Side-chain substitutions in a nanobody designed against FlgN

The target was the FlgN protein from Planctomycetota, possibly a single domain of it.

Target sequence: MPEFITELWLEKHAILTDIYELTQHQYTYVENNQIDGVLDILAQKQRLLARLQQVDSRLTRSGDQKGGSAEDTRNIASGLPEVVKACRELLEKIVQVEQECHARLEKRRDAIAAELGQLHEVSRARAAYMGGNAIPGGELDLTL

Starting nanobody (VHH), numbered sequentially along the chain: EVQLVESGGGLVQAGGSLRLSCVASGILISRSYLAWYRQPPGNERDWVATIHSGSTVYADSVKGRFTVSRDNAKNTLYLQMNSLEPEDTATYYCWDGRNKIWGQGTLVTVSS

A model of the two together, with the target as the first chain:
């Protein structure tokens, strides 16, 4: 009975470790503007998140089987607090790298939008300039 | 079929060192999440340490004294035990969390 709770936490630790490694690879793909790589990583992380949710559900049921009291959870094997701490630290690291990936993607999106806006302004200014400087009898080509 | 075979147990004096081995077949050590457990005489099996990928975690009672490592070429998991105490006397088991497979165990006896 106590051993299966430890096994669930060890499985959670393994899943979080895999998610963290994928998140570090995601960061590299974001750095190198390899969007197909980012999308592939996100798909793999979704499968791991689904497994994590199943493990968390089983951990909740294990607490219910033991009566669910705080004292029951304190009677867990002596090493279990260290695994719980490792999982928490991994989650914090994952969130930090995720936030950096998100910020860089937003910055890149904003930079592209600004460039597109500048190109539109240049096209508008070019059209106005050509119209204002048209030679009498000449036609302004607006298709440029 | 996954098989785990522990070895390296024996009698050692308190303060001594011992290295346990767990040879795996049917899995790759490098891709598995593995743990060491121990069962003291007359007590329940207790978790000692885990390794998965580049991450290791130790029970508080062994932290700083025990080190988990692996040799991927030999498909072998190791437990280096230093500063052994009589309370470390137990049968030590290797465990594969993916397949839920235990080894046969190897006995470590620490004398005062």
């Amino acid at each position: 009975m106590p051993e299966f709770i430890t096994e669930l936490w060890l499985e959670k630790h393994a899943i979080l470790t895999d998610i963290y490694e994928l998140t570090q690879h995601q960061y590299t793909y974001v750095e190198n503007n390899q969007i197909d790589g980012v999308l592939d990583i996100l798909a793999q992380k979704q499968r791991l998140l689904a497994r994590l949710q199943q493990v968390d559900s089983r951990l909740t049921r294990s607490g219910d089987q033991k009566g669910g009291s705080a004292e029951d959870t304190r009677n867990i094997a002596s090493g279990l607090p260290e695994v719980v701490k490792a999982c928490r630290e991994l989650l914090e690291k994952i969130v930090q790298v995720e936030q950096e990936c998100h910020a860089r993607l937003e910055k890149r999106r904003d930079a592209i939008a600004a460039e597109l806006g500048q190109l539109h302004e240049v096209s508008r200014a070019r059209a106005a300039y050509m119209g204002g400087n048209a030679i009498p009898g000449g036609e302004l080509d607006l298709t440029l | 079929e996954v098989q785990l075979v522990e070895s390296g147990g024996g009698l050692v004096q308190a303060g001594g060192s011992l290295r346990l081995s767990c040879v795996a077949s049917g899995i790759l050590i490098s891709r598995s999440y593995l743990a060491w457990y121990r069962q003291p005489p007359g007590n329940e099996r207790d978790w000692v340490a885990t390794i998965h990928s580049g991450s290791t975690v130790y029970a508080d009672s062994v932290k700083g004294r025990f080190t988990v490592s692996r040799d991927n070429a030999k498909n072998t998991l190791y437990l280096q035990m230093n500063s052994l105490e009589p309370e470390d006397t137990a049968t030590y088991y290797c465990w594969d969390g993916r397949n839920k497979i235990w080894g046969q165990g190897t006995l470590v006896t620490v004398s005062s």

Every structure and outcome described here came from computational prediction, and none was confirmed by experiment.

The first step introduced Ser53→Trp and Gly54→Leu into the binder's CDR2, and the variant ranked far worse than the starting design. Ser53 had formed a hydrogen bond with target Glu21, which Gly54 only grazed, whereas the variant could not be placed reliably on the target. The loop may not have accommodated adjacent bulky residues or the loss of a flexible glycine. The starting design remained the running best.

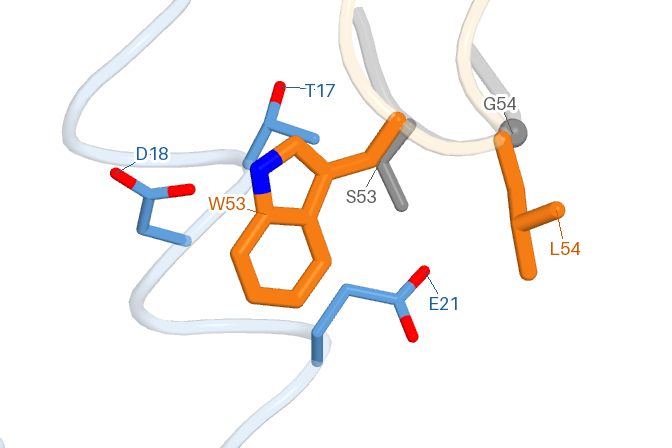
Ser53→Trp and Gly54→Leu near target Thr17, Asp18 and Glu21, with old side chains in gray, new ones in orange and target residues in blue. Dashes in these pictures mark polar contacts in a single prediction; the discussion ignores those that don't recur across predictions.

Asn99→Arg, in CDR3, was predicted to diminish binding sharply and was discarded. Asn99 had made no consistent contact with the target, and the variant had no dependable binding mode, so the contacts did not explain the loss.

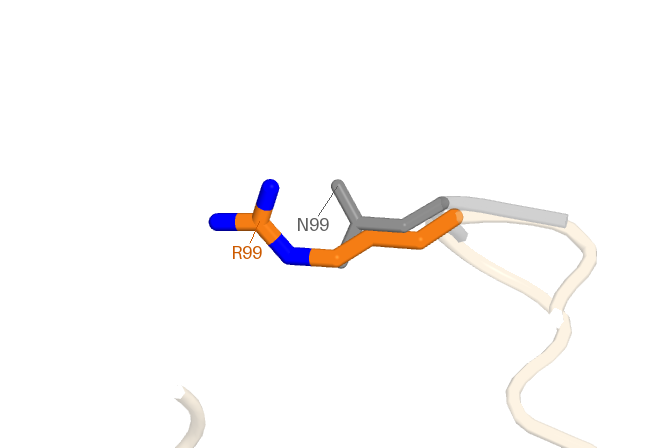
Asn99→Arg, with no target residue near enough to be drawn.

Next came Ser53→Gly with Tyr58→Phe, both in CDR2, and the pair ranked worse than the running best. Glycine removed the hydroxyl available to target Glu21, while Tyr58 had only brushed target Glu82. The modelled complex became uncertain, leaving the lost hydrogen bond as no more than a possible cause. Neither substitution was kept.

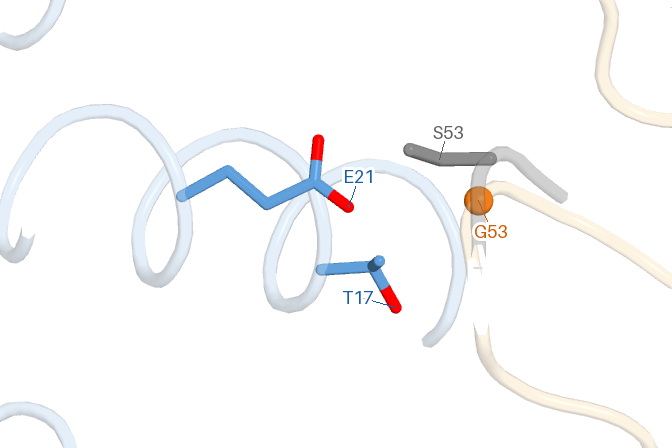
Ser53→Gly beside target Thr17 and Glu21.

With Tyr33→Ile in CDR1 and Trp95→Tyr in CDR3, predicted binding was far weaker. Tyr33 had rested against target Glu11 and Ala14, and Trp95 against target Glu7. No convincing arrangement emerged for the variant. The smaller side chains may have covered this helical surface less well, and the starting design again stood.

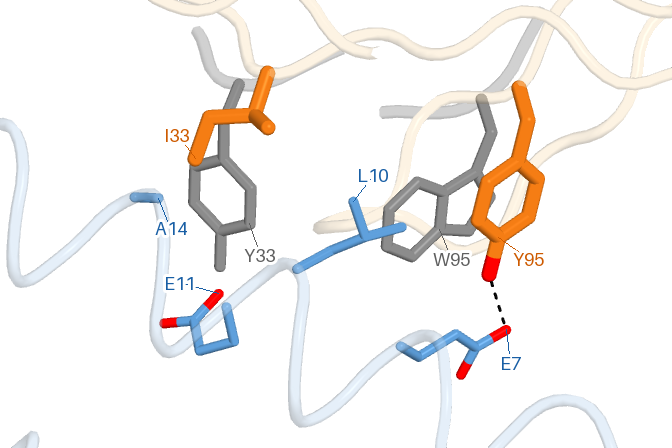
Tyr33→Ile and Trp95→Tyr with target Glu7, Leu10, Glu11 and Ala14.

The following step combined Ser53→Gln and Tyr58→Gln in CDR2, and it ranked better. Position 53 exchanged its hydrogen bond to target Glu21 for packing against target Thr17, while position 58 stayed in marginal contact with target Glu82. Glutamine's reach and flexibility may have suited position 53, although the gain could not be assigned to either substitution alone. Both entered the running best.

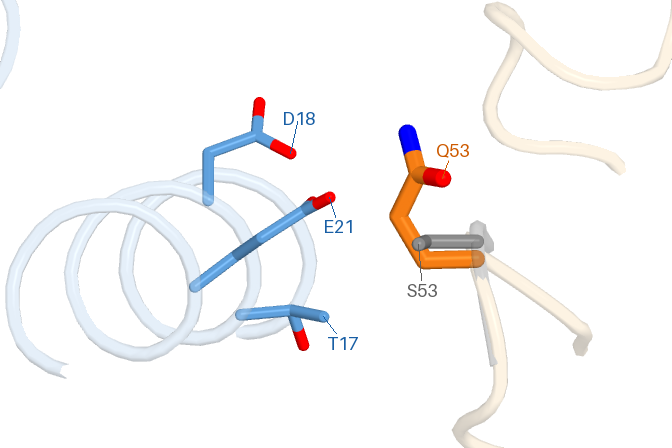
Ser53→Gln near target Thr17, Asp18 and Glu21.

Ser55→Tyr, in the same loop, was predicted to boost binding. The serine had hydrogen-bonded to target His13. The tyrosine instead lay against target Thr17, Tyr20 and Glu21 and formed a hydrogen bond with that glutamate. An aromatic ring bearing a hydroxyl can span neighbouring helical turns while satisfying a carboxylate, which probably outweighed the loss of both the serine's bond and a salt bridge between binder Lys63 and target Glu82. Tyr55 was carried forward.

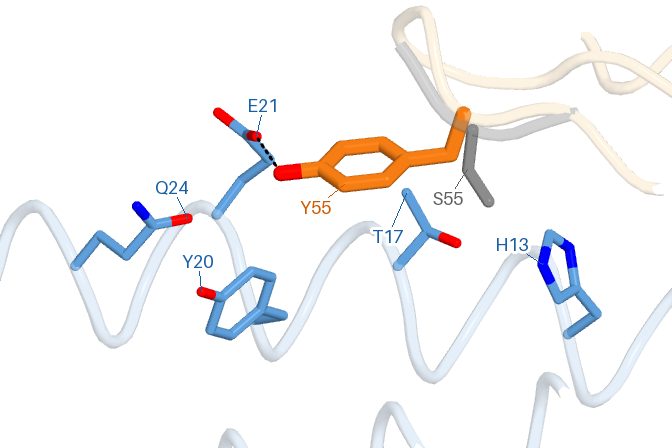
Ser55→Tyr among target His13, Thr17, Tyr20, Glu21 and Gln24.

At the far end of CDR2, Ala59→Arg made predicted binding stronger. Alanine had scarcely reached target Gly79 and Glu82, but arginine donated a hydrogen bond to the Gly79 backbone and formed a salt bridge with Glu82. Its length and positive charge appeared to suit a site offering both a backbone acceptor and an acid, and it gave that glutamate a charged partner again. Arg59 joined the running best.

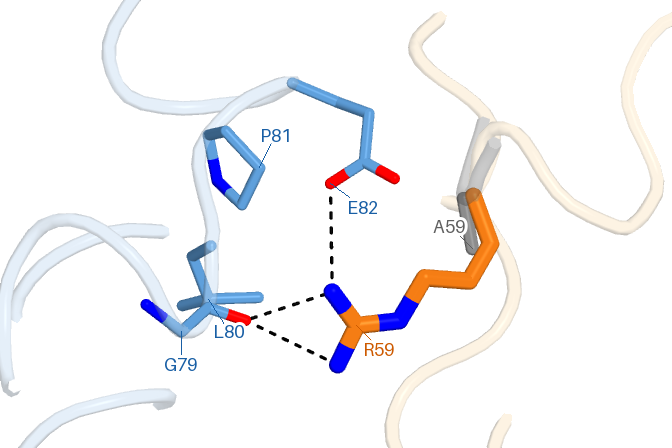
Ala59→Arg beside target Gly79, Leu80, Pro81 and Glu82.

Tyr33→Trp in CDR1 and Trp95→Arg in CDR3 were then made together, and the design ranked better. Trp33 kept the contacts that tyrosine had by then with target Leu10, Glu11 and Ala14, and extended to Glu7. Position 95 traded packing against target Glu7 and Leu10 for a salt bridge with Glu7. Binder Tyr37, in the framework, also lost its packing on Leu10 and gained a hydrogen bond to Glu7. A broader ring over the helix and polar partners for its glutamate plausibly complemented each other, and both substitutions were retained.

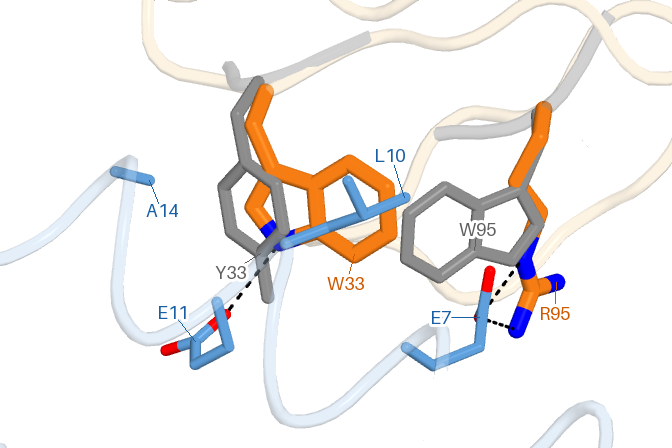
Tyr33→Trp and Trp95→Arg with target Glu7, Leu10, Glu11 and Ala14.

Ala35→Met in CDR1, paired with Thr50→Asp in CDR2, was predicted to diminish binding greatly. Thr50 had packed against target Leu10, which aspartate hardly contacted, and position 35 went from grazing Leu10 to leaning on target Glu7. Elsewhere, binder Trp33 lost contact with target Glu7, binder Val57 with target Glu82, and binder Arg45 lost its salt bridge to target Glu3. A carboxylate beside a leucine was probably unfavourable, and methionine may have crowded its neighbours. The running best was unchanged.

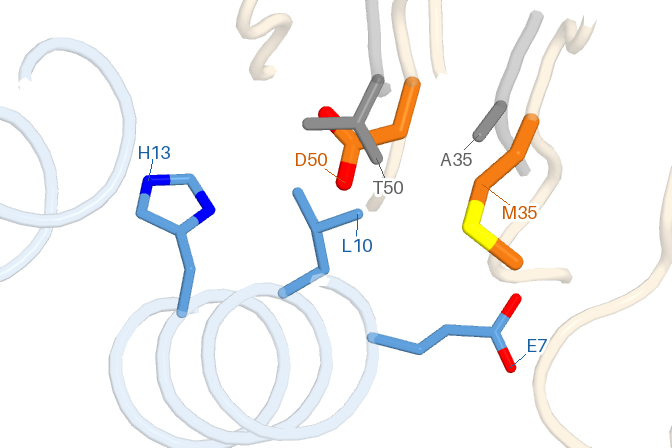
Thr50→Asp and Ala35→Met near target Glu7, Leu10 and His13.

After Gln58→Thr in CDR2, the design ranked about the same. Both side chains made only glancing contact with target Glu82, consistent with a position at the margin of the interface. Gln58 stayed.

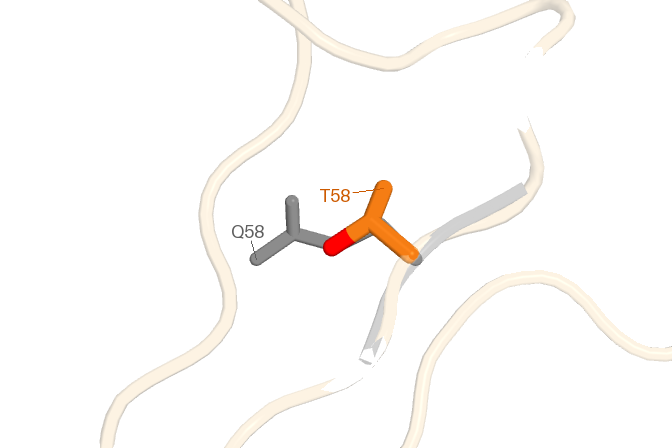
Gln58→Thr, with no target residue close enough to be shown.

Arg95→Glu, in CDR3, left predicted binding far weaker and was not adopted. Arginine had formed a salt bridge with target Glu7, and with the charge reversed the binder had no well-defined position on the target. Because uncharged tryptophan had supported a complex earlier, repulsion between the carboxylates probably added to the cost of losing the bridge.

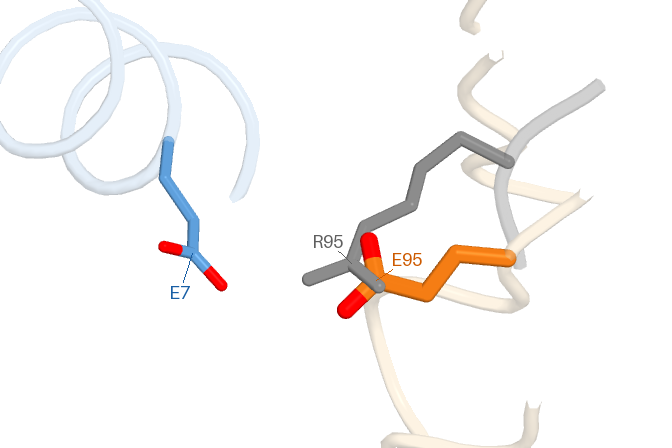
Arg95→Glu beside target Glu7.

The combination of Trp33→Tyr in CDR1 and Arg59→Met in CDR2 ranked worse. Tyrosine still covered target Glu11 and Ala14 but not Glu7 or Leu10. Methionine, unable to reproduce arginine's hydrogen bond and salt bridge, merely skimmed target Ser78, Gly79 and Glu82. The framework contacts also changed: binder Asp46 gained hydrogen bonds to target Ser78, binder Trp47 exchanged target Leu80 and Glu82 for Gly79, and binder Asp60 lost its backbone hydrogen bond to Glu82. The new contacts apparently did not compensate, and Trp33 and Arg59 were kept.

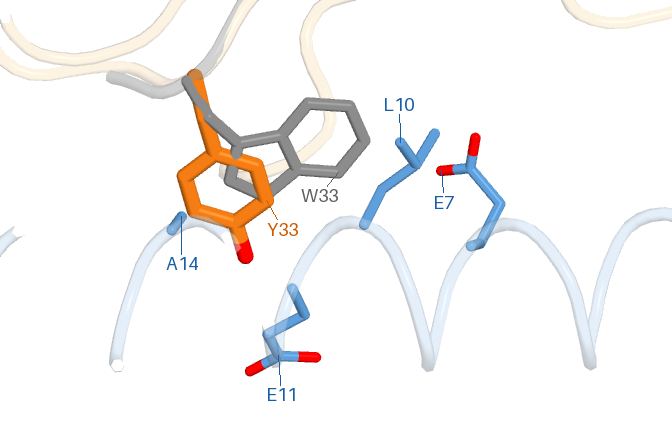
Trp33→Tyr with target Glu7, Leu10, Glu11 and Ala14.

Another step joined Trp33→Gln in CDR1 to Tyr55→Gly in CDR2, and it ranked far worse. Of tryptophan's partners, glutamine retained only target Leu10, and glycine had no lasting contact where tyrosine had covered target Thr17, Tyr20 and Glu21. The binder shifted, and its His52 hydrogen-bonded to target His13 instead of Asp18. Binder Arg45 lost its salt bridge with target Glu3, and binder Trp47 its packing against target Glu82. Removing both rings probably took away surfaces that held the orientation, and the variant was set aside.

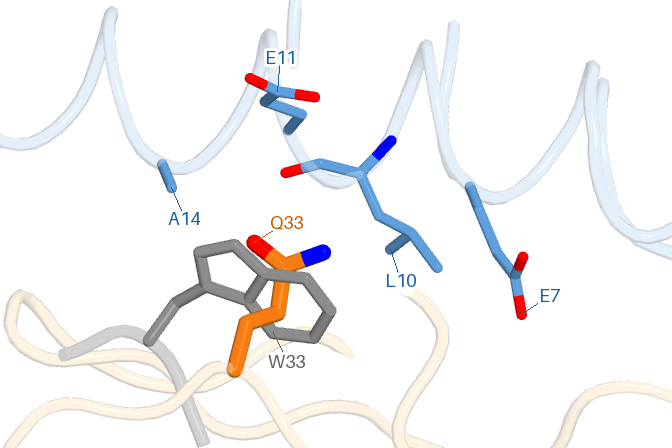
Trp33→Gln near target Glu7, Leu10, Glu11 and Ala14.

Within CDR2, His52→Arg and Gln58→His were together predicted to diminish binding severely. His52 had sat against target Ala14, Thr17 and Asp18 and hydrogen-bonded to the aspartate, while Gln58 had been peripheral. The variant yielded no trustworthy complex. Arginine may have been too long for the histidine's site despite the nearby acid, though an effect of His58 could not be excluded. Neither was carried forward.

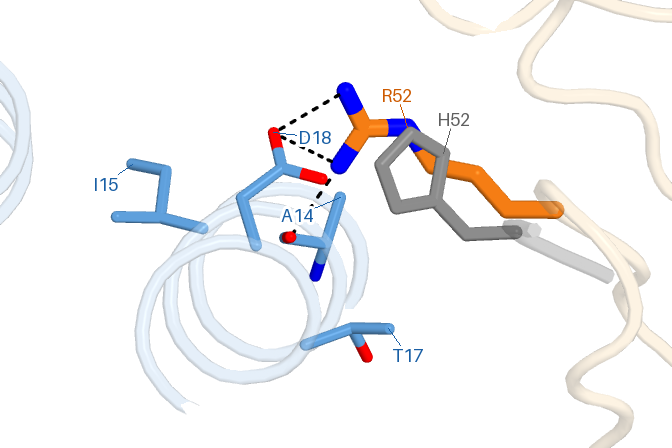
His52→Arg among target Ala14, Ile15, Thr17 and Asp18.

Trp33→Asn, made alone in CDR1, gave weaker predicted binding. Asparagine touched target Ala14 and formed a hydrogen bond with the backbone of target Leu10, but gave up the indole's packing across Glu7, Leu10 and Glu11. This step isolated position 33 and suggested that broad coverage was worth more there than the added hydrogen bond. Trp33 remained.

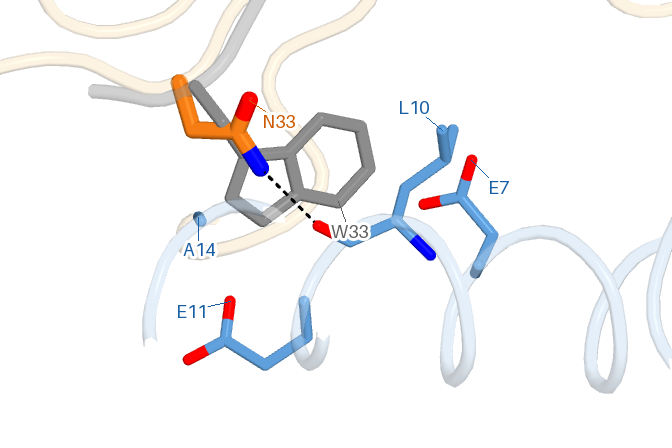
Trp33→Asn with target Glu7, Leu10, Glu11 and Ala14.

Val57→Asn and Arg59→Tyr, both in CDR2, ranked far worse as a pair. Val57 had nestled among target His13, Glu82, Val83 and Ala86, and Arg59 had engaged target Gly79 and Glu82. The variant's placement was too uncertain to assign contacts. A polar amide in a partly hydrophobic patch and the removal of a positive charge could each have contributed, and the running best stood.

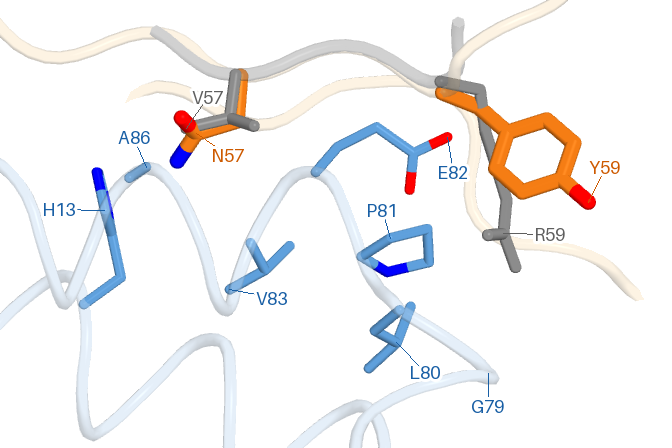
Arg59→Tyr and Val57→Asn, laid onto the earlier design's pose, with target His13, Gly79, Leu80, Pro81, Glu82, Val83 and Ala86.

The best design overall carried Tyr33→Trp, Ser53→Gln, Ser55→Tyr, Tyr58→Gln, Ala59→Arg and Trp95→Arg. It ranked far better than the starting nanobody, and its interface was predicted with confidence.

Final sequence: EVQLVESGGGLVQAGGSLRLSCVASGILISRSWLAWYRQPPGNERDWVATIHQGYTVQRDSVKGRFTVSRDNAKNTLYLQMNSLEPEDTATYYCRDGRNKIWGQGTLVTVSS

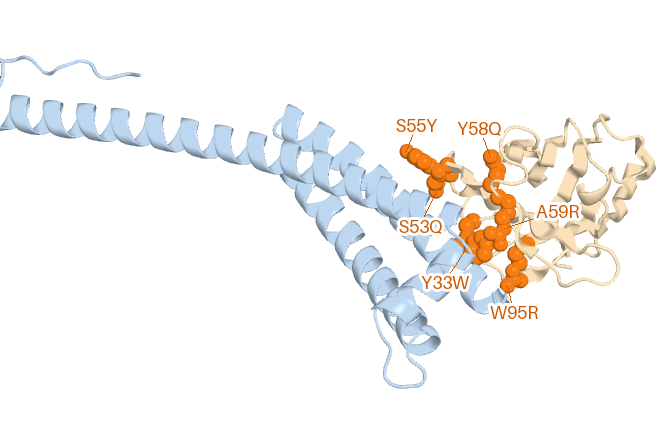
The whole final complex, with the target in pale blue, the binder in pale orange and side chains that differ from the start as orange spheres.

On this largely helical, acidic site, the predictions favoured a binder that laid aromatic rings along the helix and met its glutamates with arginine. The preferred rings were Trp33, over target Glu7, Leu10, Glu11 and Ala14, and Tyr55, over target Thr17, Tyr20 and Glu21. Binder Arg59 and Arg95 paired with target Glu82 and Glu7, and framework Arg45 with target Glu3. The binder's original Trp47, Thr50 and Val57 supplied uncharged packing around target Leu10 and Val83, while its Tyr37 and His52 hydrogen-bonded to target Glu7 and Asp18. Glutamine was accommodated at binder position 53, and position 58 accepted glutamine or threonine about equally.

The predictions disfavoured an acid at binder position 95, a small polar residue at 33 and, for unexplained reasons, arginine at 99. On the less certain evidence of paired substitutions, they also argued against bulky residues at both 53 and 54, glycine at 53 or 55, methionine at 35, arginine at 52, loss of the charge at 59, and aspartate at 50 or asparagine at 57, where the binder faced the target's hydrophobic side chains.